# Tuning a nanobody against flagellar protein FliS

The target is flagellar protein FliS from Veillonellaceae.

Target sequence: MTGQLQRNRSVSKDTERRKAMNTMYDAVMKMEQLLGVYERLIDDLAGYMKENGIDYTNDDSVHPAIMLYSEAGRIYSRLLRTRKMEDLLRMEGEYNLMNGMVNEMKAGAWANLSGEDVSRKVM

Starting nanobody, numbered sequentially along the chain: EVQLVESGGGLVQTGGSLRLSCTASGSIFRFPYMGWYRQVPGTQYELVAGIALVGETEYEDSVKGRFTISRDNAKNTLYLQMNSLKPEDTGMYYCAGIRGGRRLTSWGQGTQVTVSS

Structure prediction before any mutation:
């Protein structure tokens, strides 16, 4: 009876250890995936700003592309420090929204928005 | 390639202040996010304070209210004002920027901050 109980406890311990390792591996893989898509988004925004002569040094107004670029960088920095799958899945949702906003902005859909309206959308 | 050079570290007593500077060889507008990181020997780098291009700031909980990050775009310089310093703030402090298509890519050589009891 005692030996069986100890064996069952030992097997349960191994199972929980393997489950934890698989969860950690999945989170690392998700983080690497998200780092990749954010790197591309940041590079795309940098290219867009260069092609369109968009620069932060002009006056007090902030172009929507600069706001998206800045926010993408902020999220990327947080992603580098994120290890839990539930947080990474939330950040994947953030990427999907961000990517959609970049496409809308490039298509001219934000041409008449105020800086406050853009800030509210991005942030 | 933008080079980053940290300065302003030193030895101070508990309760003292230091101002760290990070000067870039080129425009810091290339970084959508910049930050100050610290390393205690044998550990990973930890973000101490970060600032987005559009002015949003982030702080590690242990430094909130004591440290202030800022950018001077005209001087291509990032600052960290450190007040009410504690021995646990001791470490090598690095400036780093995030650029498109790269992980964290620009790091300085670091500046040592030592806070004595």

All structures here, and all verdicts on whether binding rises, falls or holds, are computed rather than measured.

## 1. L53→F

Does L53→F in the binder's CDR2 bring about stronger binding than the starting design has? No, predicted binding weakens.

Leucine rests against the target's Y56, Y69 and S70, with a backbone hydrogen bond to S70. Phenylalanine keeps all this and reaches I66. Elsewhere, binder P32 gains contact with target I42, and binder R103 with target E32 and E39. These additions do not explain the decline, and leucine stays.

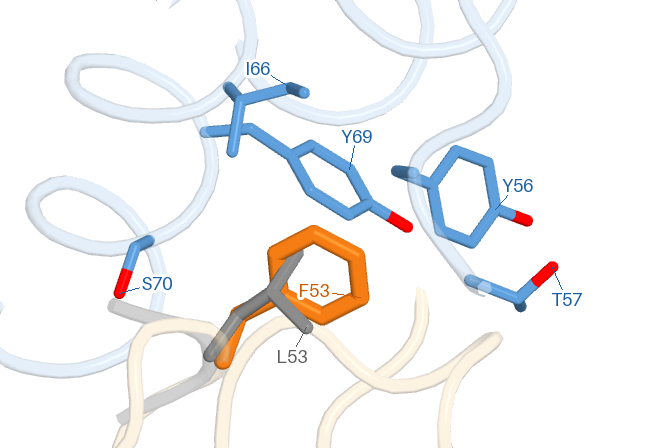
L53→F beside target Y56, I66, Y69 and S70, with the old side chain gray, the new one orange and target residues blue. Each close-up shows one of several predicted models, with close polar atoms joined by dashes; a bond that most other predictions lack is treated as absent in the text.

## 2. V54→S

Is V54→S in CDR2 a good idea or a bad one for binding? A bad one: predicted binding drops sharply.

Valine lies against target S70 and hydrogen-bonds to it through the backbone. With serine, the binder has no reliable modelled placement. Serine has the same backbone, so the trouble may be a polar hydroxyl where a nonpolar group fits better.

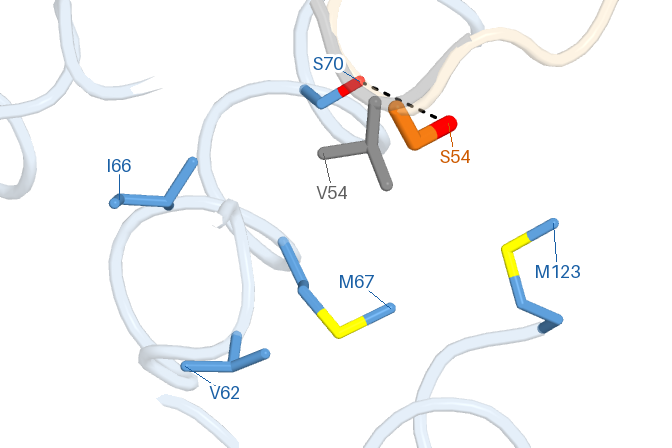
V54→S near target V62, I66, M67, S70 and M123.

## 3. G100→R

Would G100→R in CDR3 be a step backward for this binder? Yes, predicted binding worsens greatly.

Glycine only grazes the target's E39, I42 and D43. Arginine might seem a natural partner for the two acids, yet no dependable complex emerges. The loop probably needs glycine's small size or backbone freedom here.

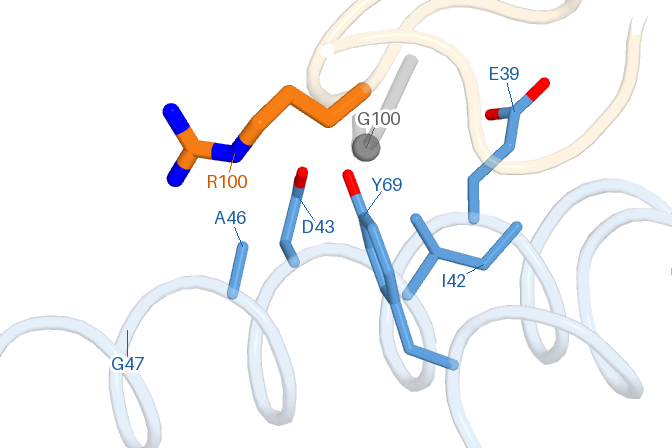
G100→R near target E39, I42, D43, A46 and Y69.

## 4. F29→L

Would the F29→L variant, altered in CDR1, be a stronger or a weaker candidate for binding the target? Stronger, the prediction suggests.

Phenylalanine touches Y56 and T57 in a target loop, while leucine touches only Y56. Binder N73 gains a hydrogen bond to target N58, and binder E58 loses its salt bridge to target R81. The smaller hydrophobic side chain may let the nanobody settle more comfortably against that loop. The swap is carried forward.

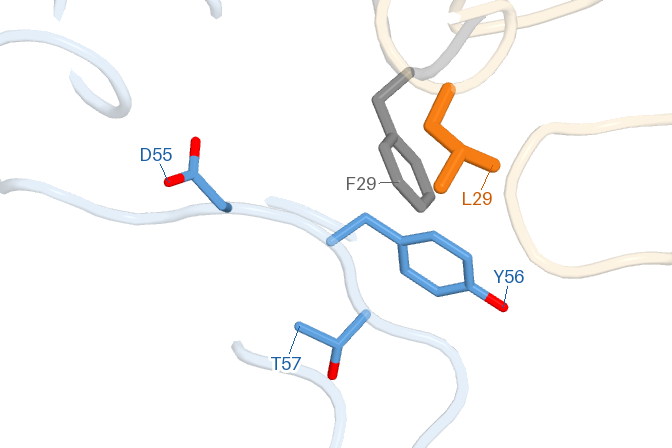
F29→L beside target D55, Y56 and T57.

## 5. G101→R

Compare the CDR3 variant G101→R with the best design so far: which binds more tightly? Neither; their predicted binding looks equivalent.

Glycine brushes target E39. Arginine ends up near the target's R40, a like charge, instead of forming a salt bridge. The position apparently has room for a long side chain but offers it no reward, so glycine remains.

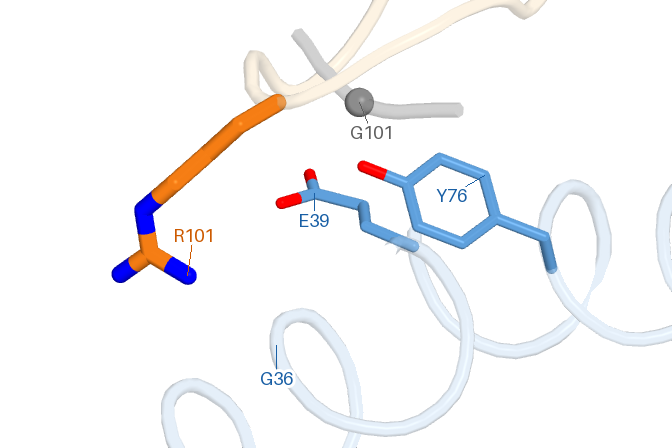
G101→R near target G36, E39 and Y76.

## 6. A52→F

Would the CDR2 variant A52→F bind more weakly than the best design so far, or more strongly? Far more weakly, by prediction.

Alanine makes faint contact with target S70, and with phenylalanine the binder finds no convincing position. An aromatic ring is probably too bulky so close to the target helix, and could displace neighbouring binder residues L53 and V54.

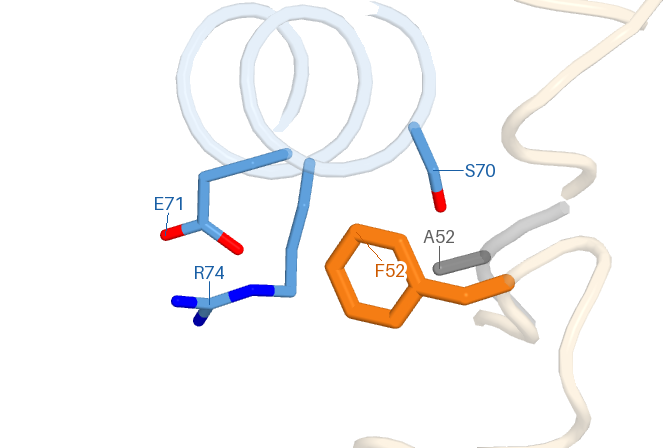
A52→F laid onto the earlier design's pose, near target S70, E71 and R74.

## 7. G101→A

Does G101→A in CDR3 strengthen binding? No; predicted binding roughly matches the best design so far.

A glancing contact with target E39 gives way to an equally light one with D43. As with arginine, the added side chain appears to contribute little, and the swap is not kept.

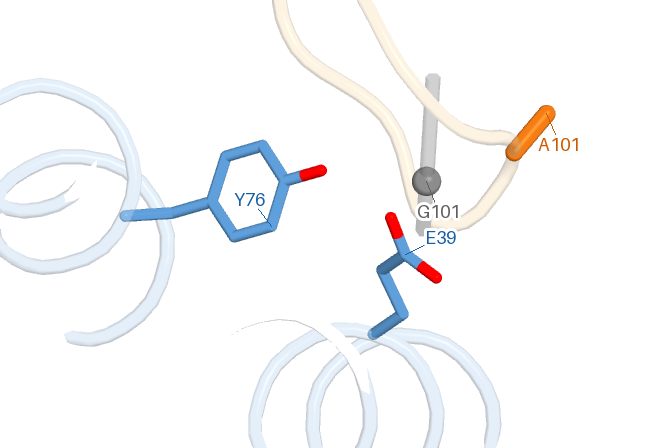
G101→A near target E39 and Y76.

## 8. Y33→D

And Y33→D in CDR1: good idea or bad? Bad, with a steep fall in predicted binding.

Tyrosine covers G73, R74 and S77 on a target helix. Aspartate could in principle pair with R74, but the modelled binding arrangement becomes uncertain. A short, charged side chain probably cannot replace the broad ring, which suits the flat patch left by the target's glycine.

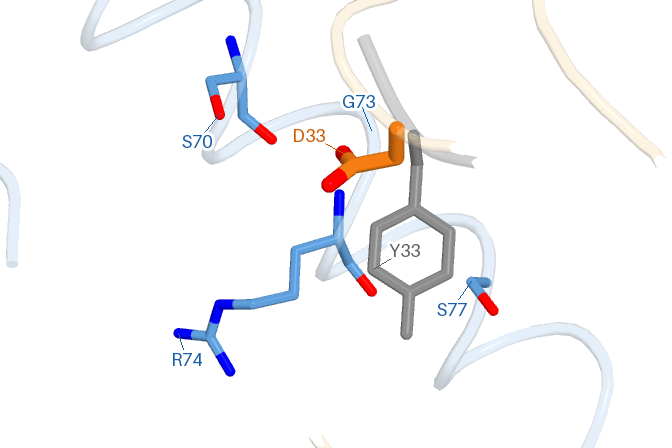
Y33→D laid onto the earlier design's pose, near target S70, G73, R74 and S77.

## 9. I98→F

Would I98→F in CDR3 set this binder back? Yes, a long way in predicted binding.

Isoleucine sits against target Y76. Phenylalanine is also hydrophobic, yet leaves the complex without a trustworthy structure. Shape is the likely problem: a long, rigid ring may not fit a space suited to a compact, branched side chain.

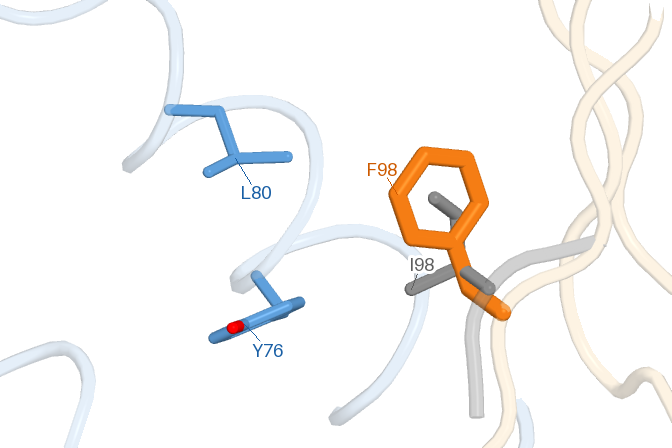
I98→F laid onto the earlier design's pose, near target Y76 and L80.

## 10. E56→T

Would E56→T in CDR2 make a stronger or a weaker candidate? A stronger one, according to the prediction.

The binder's glutamate forms a salt bridge with target R74 and leans on M123, but also lies near the negatively charged target E71. Threonine keeps only a light touch on M123. Relief from charge repulsion plausibly outweighs the lost salt bridge. This swap joins F29→L in the best design so far.

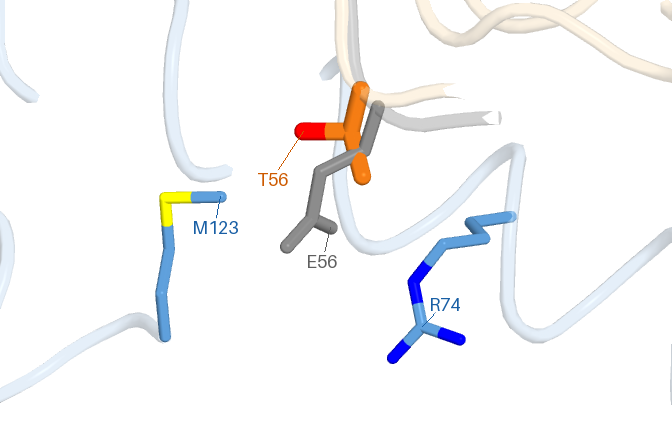
E56→T beside target R74 and M123.

## 11. R102→V

Which binds more tightly, the CDR3 variant R102→V or the best design so far? Neither; they are predicted to be about equal.

Arginine makes a salt bridge with target E32 and a backbone hydrogen bond to E39. Valine merely skims E39. Those polar contacts seem to be worth little overall, perhaps because water competes for them. With nothing gained, arginine stays.

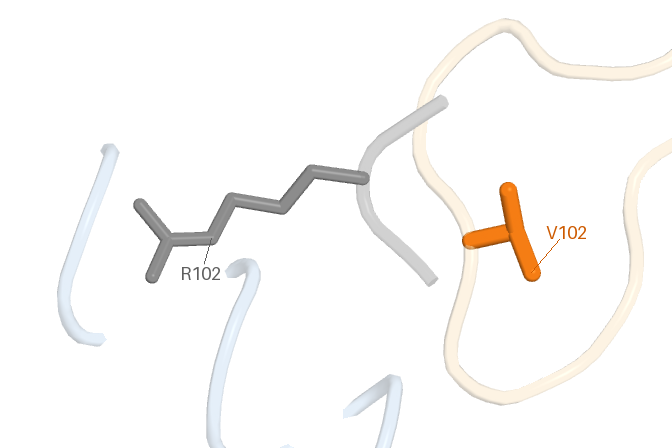
R102→V, with the old binder laid onto the new pose and no target residue close enough to draw.

## 12. R102→A

Would R102→A bind more weakly or more strongly than the best design so far? Probably neither; the predictions are roughly level.

Alanine also gives up the bonds to target E32 and E39, leaving slight contact with E39 and Y76. Together with valine, it suggests that this CDR3 position needs neither charge nor length. The swap is not adopted.

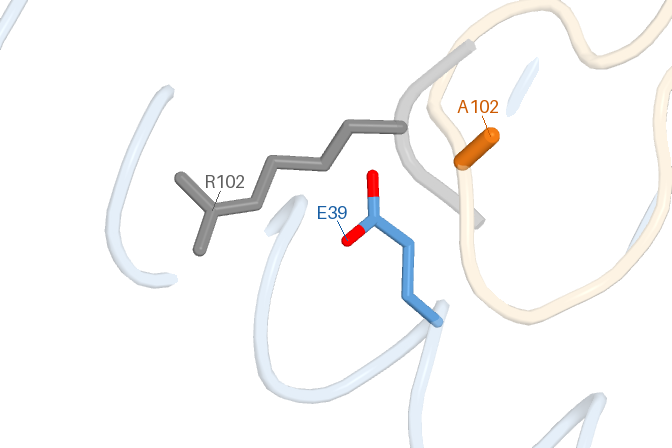
R102→A near target E39, with the old binder laid onto the new pose.

## 13. A52→S

Does A52→S in CDR2 bring about stronger binding? No; predicted binding stays about the same.

Serine turns alanine's faint contact with target S70 into a hydrogen bond, which may only repay the cost of taking the hydroxyl out of water. Set beside phenylalanine, this suggests that smallness matters more than polarity here. Alanine is retained.

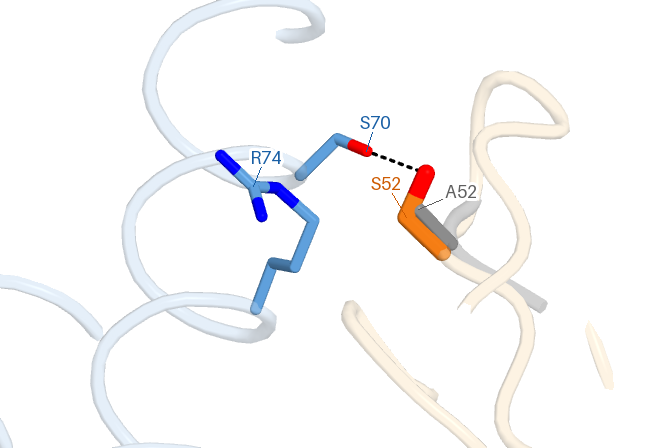
A52→S beside target S70 and R74.

## 14. P32→A

Is P32→A in CDR1 a good or a bad idea? A good one: predicted affinity rises.

Proline contacts target Y69 and G73, and alanine keeps only Y69. The gains appear in CDR3: binder I98 meets target S77, binder G100 makes a backbone hydrogen bond to target Y69, and binder L104 meets target E39. Removing proline's rigid ring may let the neighbouring loop seat more closely. The swap is kept alongside F29→L and E56→T.

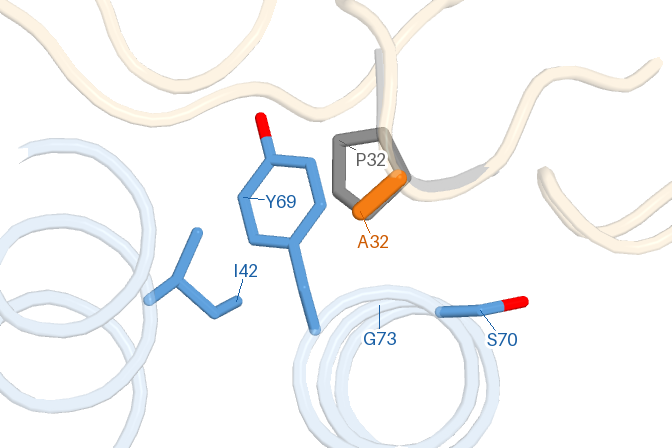
P32→A near target I42, Y69, S70 and G73.

## 15. V54→A

Would V54→A in CDR2 be a step backward? No, in predicted binding it is more like standing still.

Alanine loses valine's side-chain contact with target S70 but preserves the backbone hydrogen bond, and binder A52 now rests against S70. Valine's bulk thus seems dispensable, which points to polarity as serine's problem, although serine was tried in an earlier design. Valine stays.

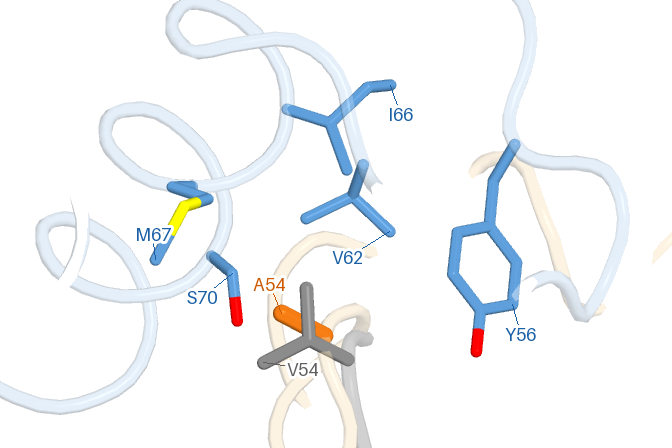
V54→A near target Y56, V62, I66, M67 and S70.

## 16. T105→I

Would T105→I in CDR3 give a stronger or a weaker candidate? Neither; it is predicted to be about equivalent.

Threonine just reaches target Y76, while isoleucine settles against it. Hydrophobic contact suits a tyrosine ring, but this addition may be too peripheral to matter. It is not carried forward.

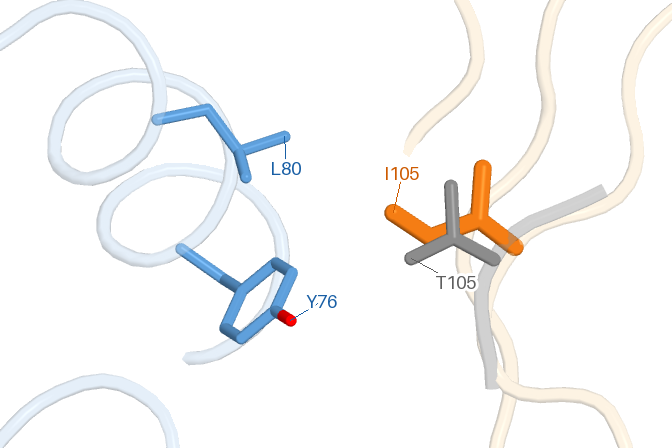
T105→I beside target Y76 and L80.

## 17. L104→P

Compare the CDR3 variant L104→P with the best design so far: which binds more tightly? The existing design, by a wide predicted margin.

Leucine spans target E39, I42 and Y76, touching two helices. With proline, no credible docked structure is found. Proline has less reach, restricts the backbone and lacks an amide hydrogen, so it could both empty this site and distort the loop.

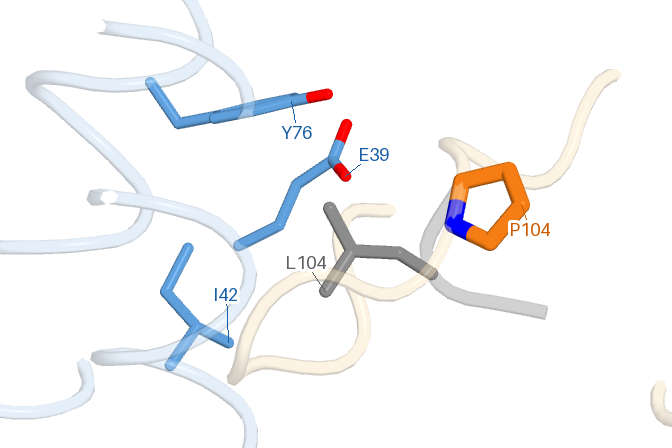
L104→P laid onto the earlier design's pose, near target E39, I42 and Y76.

## 18. T57→I

Would T57→I in the binder's CDR2 weaken or strengthen binding? Probably neither; the predictions are roughly equal.

Neither threonine nor isoleucine holds a consistent contact with the target, so the extra hydrophobic surface apparently has nothing to work on. Threonine remains.

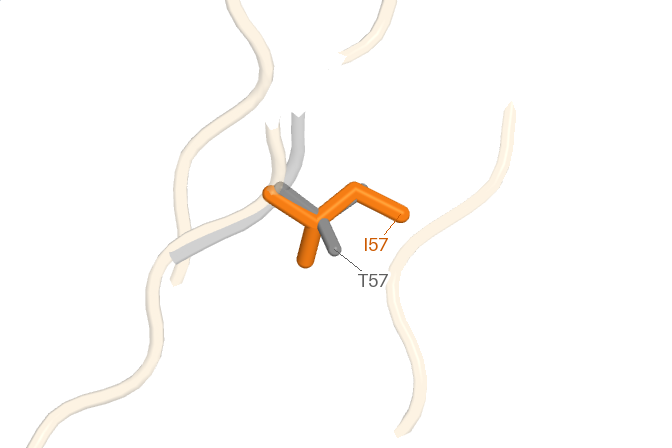
T57→I, with no target residue close enough to draw.

## 19. R103→N

Does R103→N in CDR3 bring about stronger binding? No; predicted binding is much like that of the best design so far.

Arginine has no lasting target contact in this design, and asparagine gains none. The positive charge seems unimportant to the interface, and the swap is not kept.

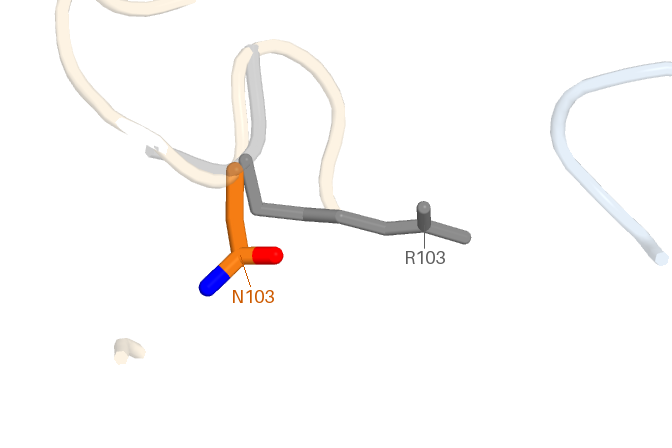
R103→N, with no target residue near enough to be shown.

## What this target wants from a binder

The best design overall carries F29→L + P32→A + E56→T. It is predicted to bind far better than the start, with a confidently modelled interface.

Final sequence: EVQLVESGGGLVQTGGSLRLSCTASGSILRFAYMGWYRQVPGTQYELVAGIALVGTTEYEDSVKGRFTISRDNAKNTLYLQMNSLKPEDTGMYYCAGIRGGRRLTSWGQGTQVTVSS

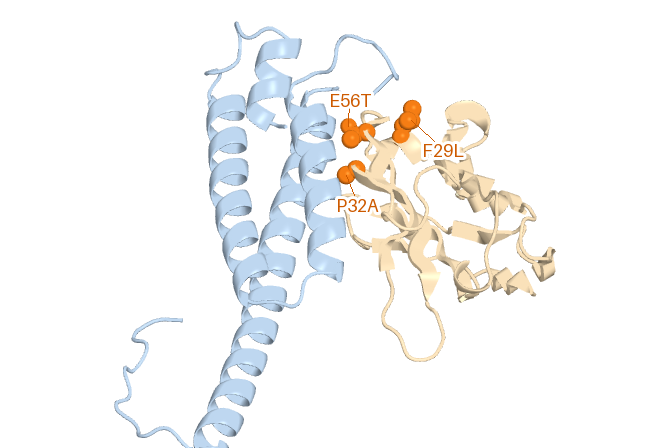
The whole final complex, with the target pale blue, the binder pale orange and side chains that differ from the start as orange spheres.

The predictions favor close coverage of the target helix running from I66 to R81. In CDR1, they favor leucine at 29 against target Y56, alanine at 32 against Y69, and tyrosine at 33 across G73, R74 and S77. Binder R30 adds a backbone hydrogen bond to target Y69. In the framework, Y37 hydrogen-bonds to target S77 and L47 meets target R81.

In CDR2, they favor a small residue at 52, leucine at 53, and nonpolar valine or alanine at 54, with the backbones of 53 and 54 bonding to target S70. Neutral threonine is preferred to glutamate at 56, while binder E58 supplies a salt bridge to target R74.

In CDR3, they favor isoleucine at 98 against target Y76 and S77, glycine at 100 with its backbone bonded to Y69, and leucine at 104 across E39, I42 and Y76. The backbone of binder G101 bonds to target D43. Binder positions 57, 101, 102, 103 and 105 tolerate the swaps tried without benefiting.

The predictions argue against phenylalanine at binder positions 52, 53 and 98, aspartate at 33, serine at 54, arginine at 100 and proline at 104. All three retained swaps make a side chain smaller and shed some of its own contacts, so this target appears to reward comfortable fit and compatible charge more than added contact.